# Reshaping a minibinder against a cyclic nucleotide-binding domain

The target is a cyclic nucleotide-binding domain-containing protein from Hyphomicrobiales, or possibly one domain of it. The site is a largely hydrophobic helical surface, bordered by strands, loops and several charged side chains.

Target sequence: MSAVDRRAAEDDILFERFRAGDVVYRQGARCDRYVMCTSGSVRSSRLPTNGEGVQLYSLSPGEGCPLTAQSLLSGEVLMADGRAGERTSVASLSAPVFARLMSTSEPFRSFVLEGYLALLPRISNVVGTHIQRLQRA

Starting minibinder, 76 residues: MSKKEELKEFFKKGKKKIKKVIKRKKKGEVSDEELEEVVSKVVSKAKDFADDDEVDLADVFSELYEFIIIKVDGAN

Structure prediction before any mutation:
């Protein structure tokens, strides 16, 4: 990463703390910052149209949030809520700085891409099976 | 066919396949391993597209968005 890019990121980065259960991002919202977990966890859950909420995955320290990356890159709204699973710290980058780093920093691009591609195998096939096992009477 | 069209065609087929596999899995006709194979193939090909300088990562993320929704919701 160039010195100019590093300075831009350092000026832009936002650190935030959350208590267990606090909302980090909401399903259906457009997110404008790329979120990275620095301590604790961020649990992502999706509420389907006609069912109970389902946990998709838990974001661990050192990982970037694939859902905020997806929203920033594709322009789609967030597919799930993100909530702190415990006392949690995150770092975040604005949309313009995220886009700049994605275009200029191969290590950053690889970090984001690998996190997003890992999302698919981490999501269990729980919607059908989970609903069956937790069938509402 | 352009790289963008090639990417769209691959994910169109992938989304169609994952819908079929999920439907059959709900009926007990498909194992978890078979579903994982579909996911693994999509992930591998998505990496190939992402490594291609002619491919816009935004397109890869957009196509995967729909694929993820299908997997998570289990129906369309």
């Amino acid at each position: 990463m160039s010195a100019v890019d590093r300075r831009a990121a350092e000026d832009d980065i936002l650190f935030e703390r959350f208590r267990a259960g606090d909302v980090v991002y909401r399903q259906g919202a457009r997110c404008d910052r790329y979120v990275m977990c620095t301590s604790g966890s961020v649990r992502s859950s999706r509420l389907p149209t006609n069912g109970e909420g389902v946990q998709l995955y838990s974001l661990s320290p050192g990982e970037g949030c694939p859902l905020t990356a997806q929203s920033l890159l594709s322009g789609e709204v967030l597919m799930a809520d993100g909530r702190a699973g415990e006392r949690t710290s995150v770092a975040s980058l604005s949309a313009p700085v995220f886009a700049r780093l994605m275009s200029t920093s191969e290590p950053f691009r690889s970090f984001v891409l690998e996190g997003y591609l890992a999302l698919l195998p981490r999501i269990s096939n729980v919607v059908g099976t989970h609903i069956q096992r937790l069938q509402r009477a | 066919m352009s790289k963008k069209e090639e990417l769209k065609e691959f994910f169109k087929k992938g989304k169609k396949k994952i819908k079929k596999v999920i439907k059959r899995k709900k009926k007990g006709e498909v194992s978890d391993e078979e579903l994982e194979e579909v996911v693994s193939k999509v992930v591998s090909k998505a990496k190939d597209f992402a490594d291609d300088d002619e491919v816009d990562l935004a397109d890869v993320f957009s196509e995967l968005y729909e694929f993820i929704i299908i997997k998570v919701d289990g129906a369309n």

Every structure and binding verdict here comes from computation, not measurement. Initially, the binder's second and third helices lie against the target helix bearing L113, Y116, L117 and L120. Each candidate mutates the incumbent, the best design so far.

## Candidate 1

We change A to V at position 46 and V to L at 72. Binder A46, in helix 2, grazes target L117; V72, in helix 3, packs against target R46, L56, I123 and V127. Carrying both, the binder is predicted to interact more weakly than the incumbent. No reliable pose emerges; crowding at either position is possible.

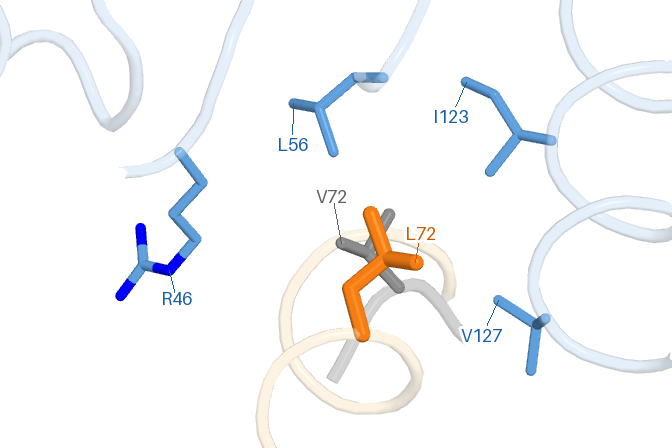
V to L at position 72, with the old side chain gray, the new one orange, and target R46, L56, I123 and V127 blue. In every panel, a dashed line is a polar contact in that particular model; the text goes by what most predictions agree on, which may be fewer bonds.

## Candidate 2

Next come A to Y at position 46, beside target L117, and I to V at 68, where helix 3 meets target M79, Y116, L119 and L120. The predicted effect on binding is detrimental. The pose is uncertain, but tyrosine may be too bulky, or valine too short.

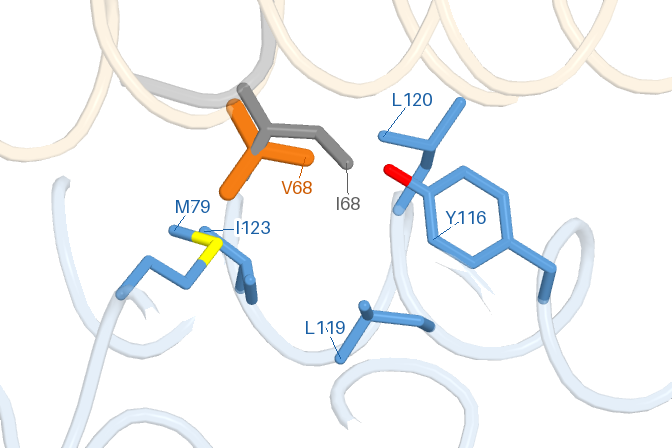
I to V at position 68, among target M79, Y116, L119, L120 and I123.

## Candidate 3

The mutation is Y to N at position 65, in helix 3. The tyrosine touches target Q70, E76 and M79 and hydrogen-bonds to the target backbone at V77. The change greatly stabilizes the modelled complex, and this becomes the incumbent.

Asparagine keeps the contact with target Q70 and a backbone hydrogen bond to Y116, and now hydrogen-bonds to E76, as does binder S62. Binder A58 and L64 gain target L73 and L120, respectively, although F61 loses its backbone bond to target Y116 and V72 leaves target I123. The smaller polar residue probably lets helix 3 settle more favorably.

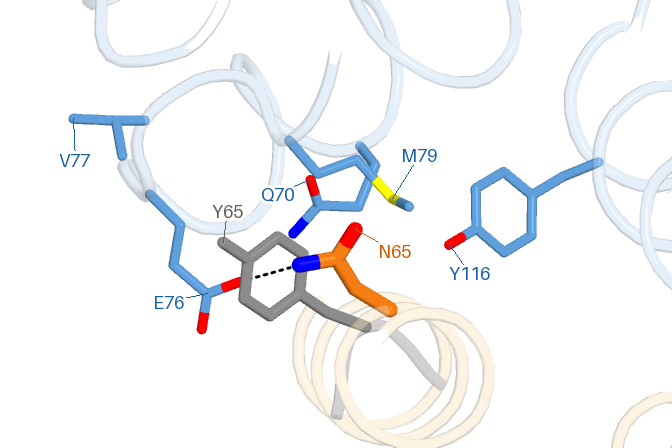
Y to N at position 65, with target Q70, E76, V77, M79 and Y116.

## Candidate 4

This combines K to M at position 25, L to V at 35 and K to R at 47. K25, in helix 1, touches target I131. In helix 2, L35 brushes target S124, while K47 salt-bridges target E114 and contacts L117. Carrying these, the predicted complex appears more stable than the incumbent, so all three stay. Their partners are unchanged, leaving the gain unexplained, though methionine plausibly suits a hydrophobic neighbor better than lysine.

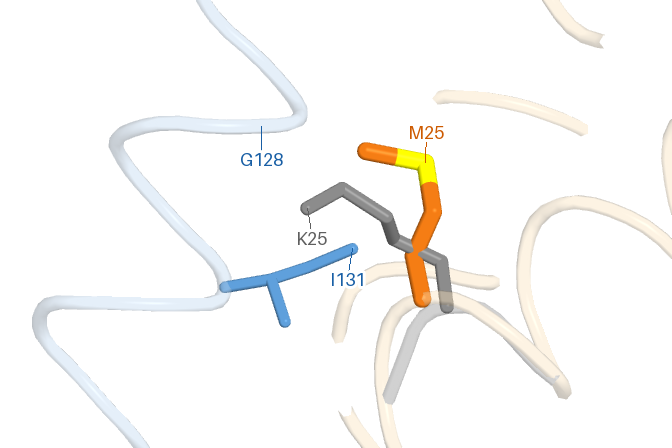
K to M at position 25, beside target G128 and I131.

## Candidate 5

Here we have V to I at position 39, F to Y at 61 and F to P at 67. V39 touches target L120 and P121, F67 touches target L120, and F61 sits among target Q70, L73, V112, L113 and Y116. Relative to the incumbent, this is expected to bind far worse. It finds no dependable pose. Proline could break helix 3, and the tyrosine hydroxyl may be costly to bury.

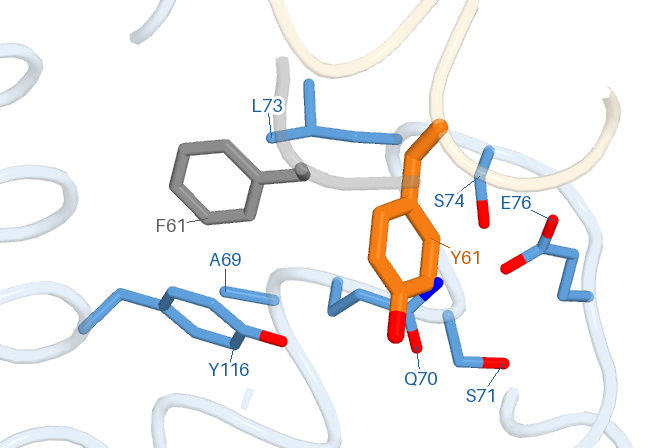
F to Y at position 61, laid onto the earlier pose near target Q70, L73 and Y116.

## Candidate 6

A to M at position 75 enlarges a residue touching target I131 at the end of helix 3. The modelled interaction is weaker than the incumbent's. Methionine adds target V127, but binder K71 loses that contact, I68 loses target Y116, and K26 loses its backbone hydrogen bond to target Q135. The extra bulk seems to disturb other packing.

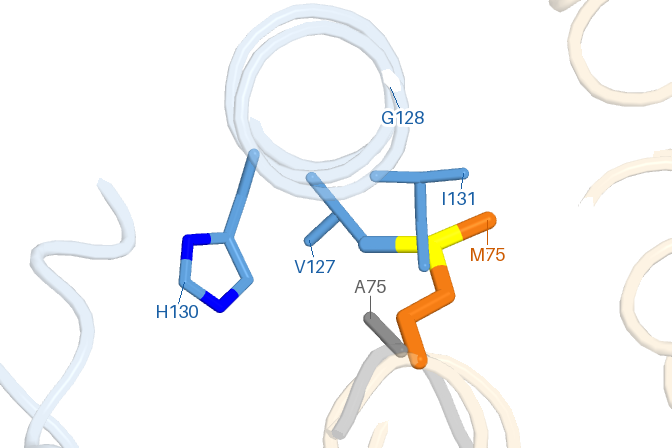
A to M at position 75, with target V127, G128, H130 and I131.

## Candidate 7

The mutations are V to R at position 43, A to G at 50 and F to Y at 67. V43 and F67 lean on target L120; A50 touches target L113 and makes a backbone hydrogen bond to R109. The computed effect on binding is severely detrimental. Placement is unresolved, but charge against leucine and a helix-loosening glycine are both suspects.

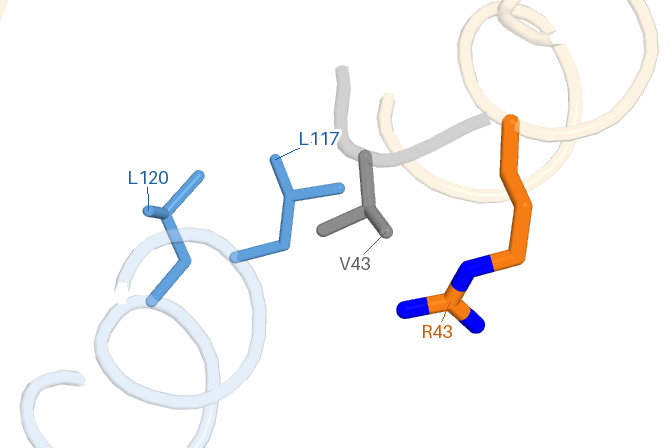
V to R at position 43, laid onto the earlier pose beside target L117 and L120.

## Candidate 8

We try V to G at position 35, A to I at 46 and F to I at 61. The first two residues skim target S124 and L117, respectively, whereas F61 nestles between target L73 and Y116. The modelled complex appears far less stable than the incumbent. With no trustworthy pose, losing the aromatic ring is a plausible but unisolated cause.

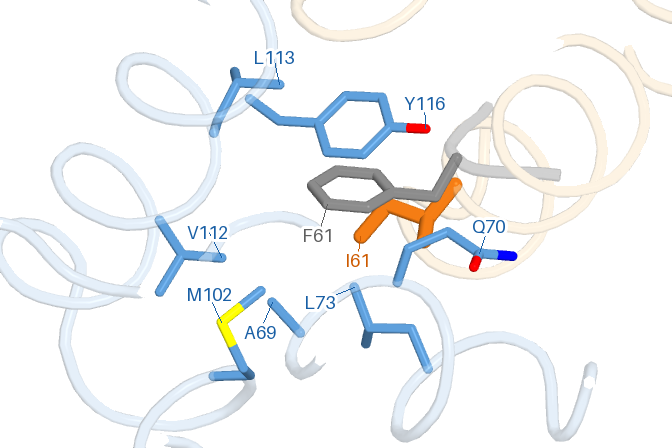
F to I at position 61, overlaid on the earlier pose among target L73, V112, L113 and Y116.

## Candidate 9

F to D at position 61 alone replaces the ring lying against target L73, V112, L113 and Y116. Relative to the incumbent, predicted binding is far worse. No convincing pose remains, presumably because aspartate both removes hydrophobic surface and brings charge into a greasy patch.

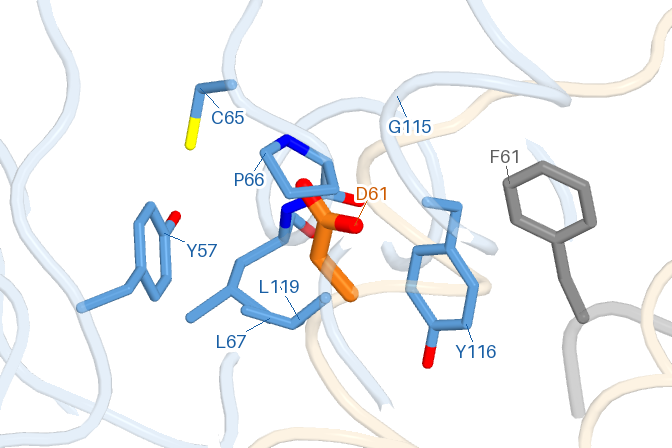
F to D at position 61, overlaid on the earlier pose with target L67, G115, Y116 and L119.

## Candidate 10

This makes V to D at position 43, R to S at 47 and S to L at 62. The old residues contact target L120, pair with target E114 and hydrogen-bond to target E76, respectively. Carrying these, the binder is predicted to interact far more weakly than the incumbent. Its geometry is uncertain, but each mutation removes chemistry matched to its partner, so any could contribute.

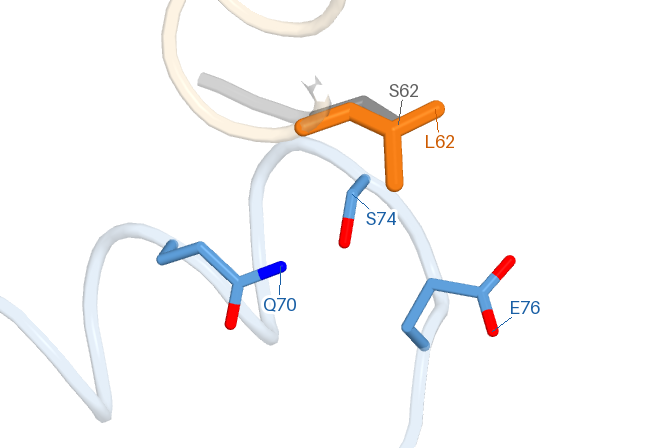
S to L at position 62, near target Q70, S74 and E76.

## Candidate 11

Helix 3 receives A to W at position 58, S to P at 62 and K to R at 71. A58 touches target L73, and S62 bonds to target E76. K71 contacts target V127 and hydrogen-bonds to S124 and the L120 backbone. The predicted effect on binding is strongly detrimental. No clear pose forms; a mid-helix proline or an oversized tryptophan could be responsible.

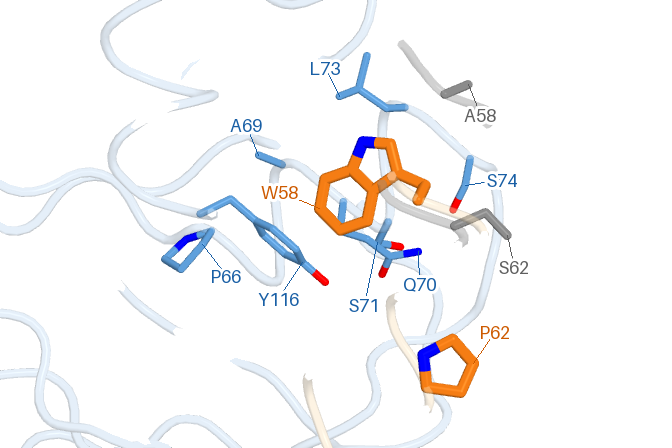
A to W at position 58 and S to P at 62, laid onto the earlier pose near target Q70, L73 and S74.

## Candidate 12

V to A at position 39 and R to T at 47 shorten two helix 2 residues. V39 covers target L120 and P121, and R47 reaches target E114 and L117. Together the mutations greatly destabilize the modelled complex. The pose is unreliable, but lost packing and a lost salt bridge are reasonable guesses.

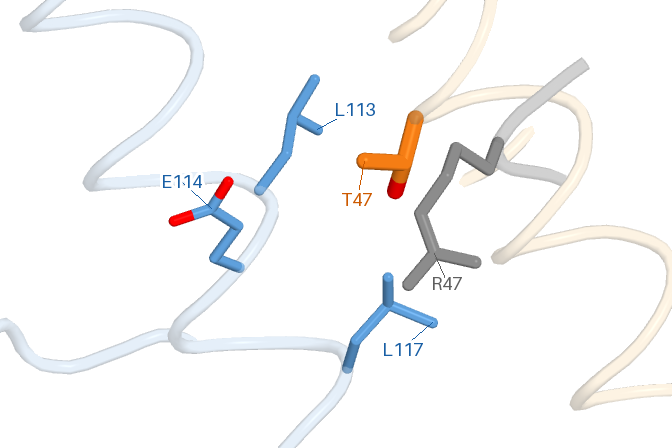
R to T at position 47, with target L113, E114 and L117.

## Candidate 13

We pair A to G at position 46, which grazes target L117, with D to E at 73, which salt-bridges target R46 and touches P48. The predicted complex appears far less stable than the incumbent.

Glutamate keeps both contacts and adds a hydrogen bond to the backbone of target T49. Glycine makes no lasting contact, while binder V39 gains target S124 and K26 loses target I131. These shifts hardly explain the drop; glycine may weaken helix 2.

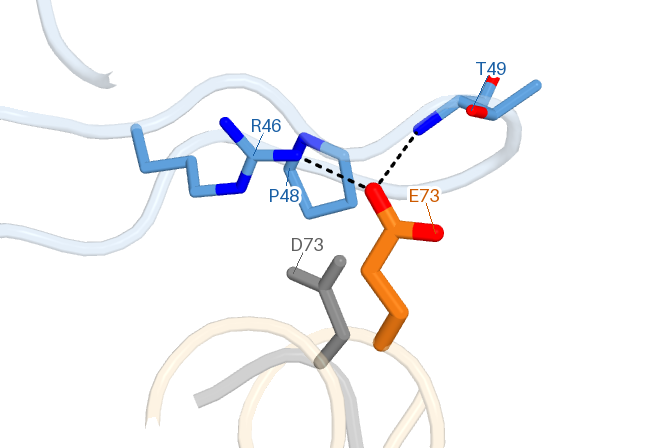
D to E at position 73, beside target R46, P48 and T49.

## Candidate 14

Now come I to V at position 22 and V to I at 43. I22, in helix 1, brushes target V127 and I131; V43 rests on target L120. Relative to the incumbent, this is predicted to bind better, and both mutations are kept. V22 only skims target I131, while I43 spans target L117 and L120. Fuller hydrophobic packing may help, though neither mutation is tested alone.

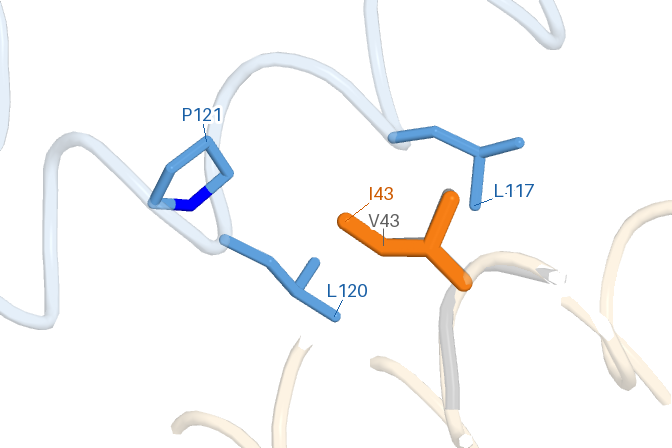
V to I at position 43, with target L117, L120 and P121.

## Candidate 15

A to F at position 50 puts a ring where alanine meets target L113 and makes a backbone hydrogen bond to R109. The computed interaction is far weaker than the incumbent's. The binder cannot be placed with confidence, and I suspect the helices approach too closely here for phenylalanine.

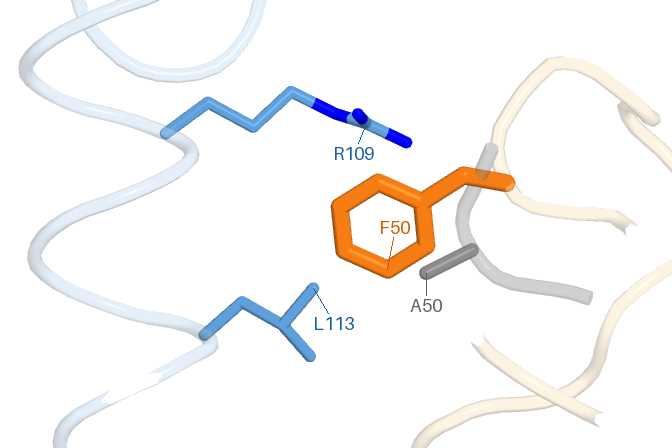
A to F at position 50, overlaid on the earlier pose beside target R109 and L113.

## Candidate 16

K to M at position 71 replaces a lysine that now touches and hydrogen-bonds to target S124. The predicted effect on binding is favorable, and the mutation is kept. Methionine lies against target I123, S124 and V127. Broader nonpolar contact, without a charge to desolvate, probably outweighs the lost hydrogen bond.

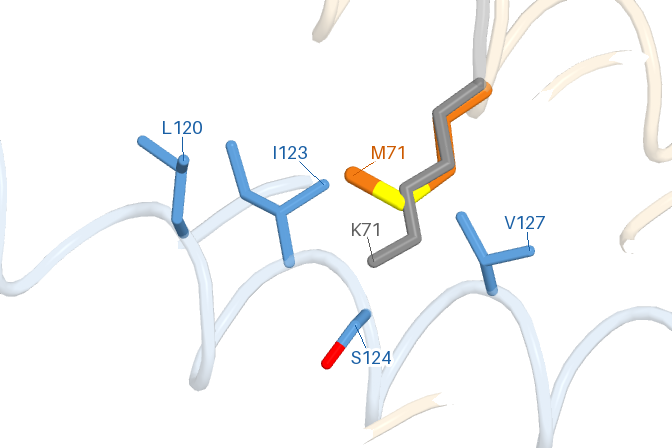
K to M at position 71, among target L120, I123, S124 and V127.

## Candidate 17

K to Q at position 26 alters a helix 1 residue that touches target I131 and makes a backbone hydrogen bond to Q135. It leaves the complex's predicted stability about unchanged, so the incumbent stays. Glutamine retains both contacts, suggesting that neither needs the charge.

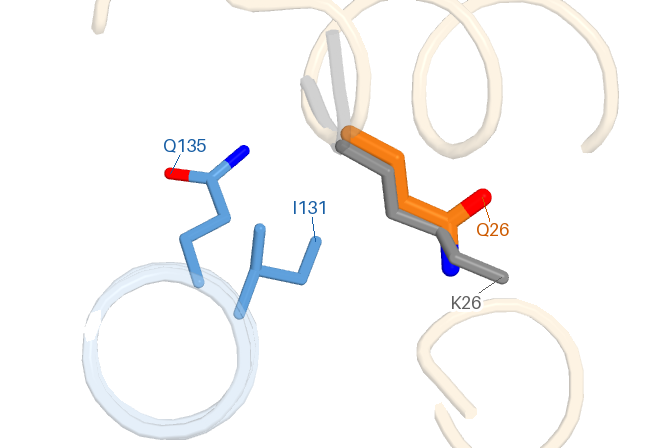
K to Q at position 26, beside target I131 and Q135.

## What the target wants

Candidate 16 is the overall best, with a confidently modelled interface and far better predicted binding than the start. It carries V22, M25, V35, I43, R47, N65 and M71.

Final sequence: MSKKEELKEFFKKGKKKIKKVVKRMKKGEVSDEEVEEVVSKVISKARDFADDDEVDLADVFSELNEFIIIMVDGAN

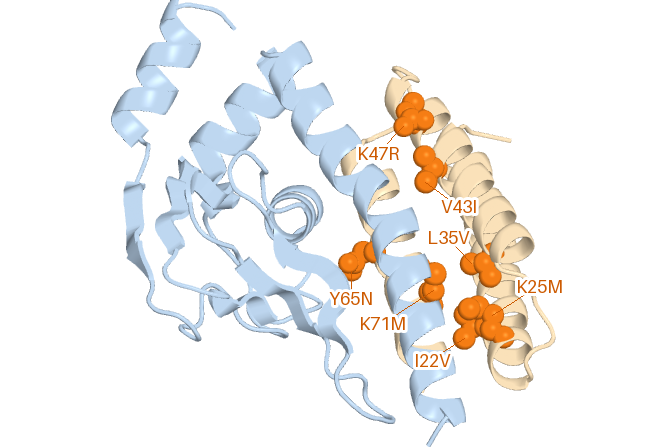
The final complex, target pale blue and binder pale orange, with side chains that differ from the start as orange spheres.

The predictions favor a hydrophobic face on binder helices 2 and 3. F61 fills the patch between target L73 and Y116, while V39, I43, L64, F67 and I68 surround target L120. The clearest individual preferences are asparagine over tyrosine at 65, near target Q70, and methionine over lysine at 71, against target I123 and V127.

Around that core, the favored designs keep polar partners: binder R47 with target E114, S62 with target E76, and D73 with target R46.

The predictions argue against aspartate at binder position 61 and added bulk at 50 or 75, where alanine does better. Charge at 43, replacements for A46, and helical prolines or glycines also fare poorly, although that evidence comes only from combined mutations.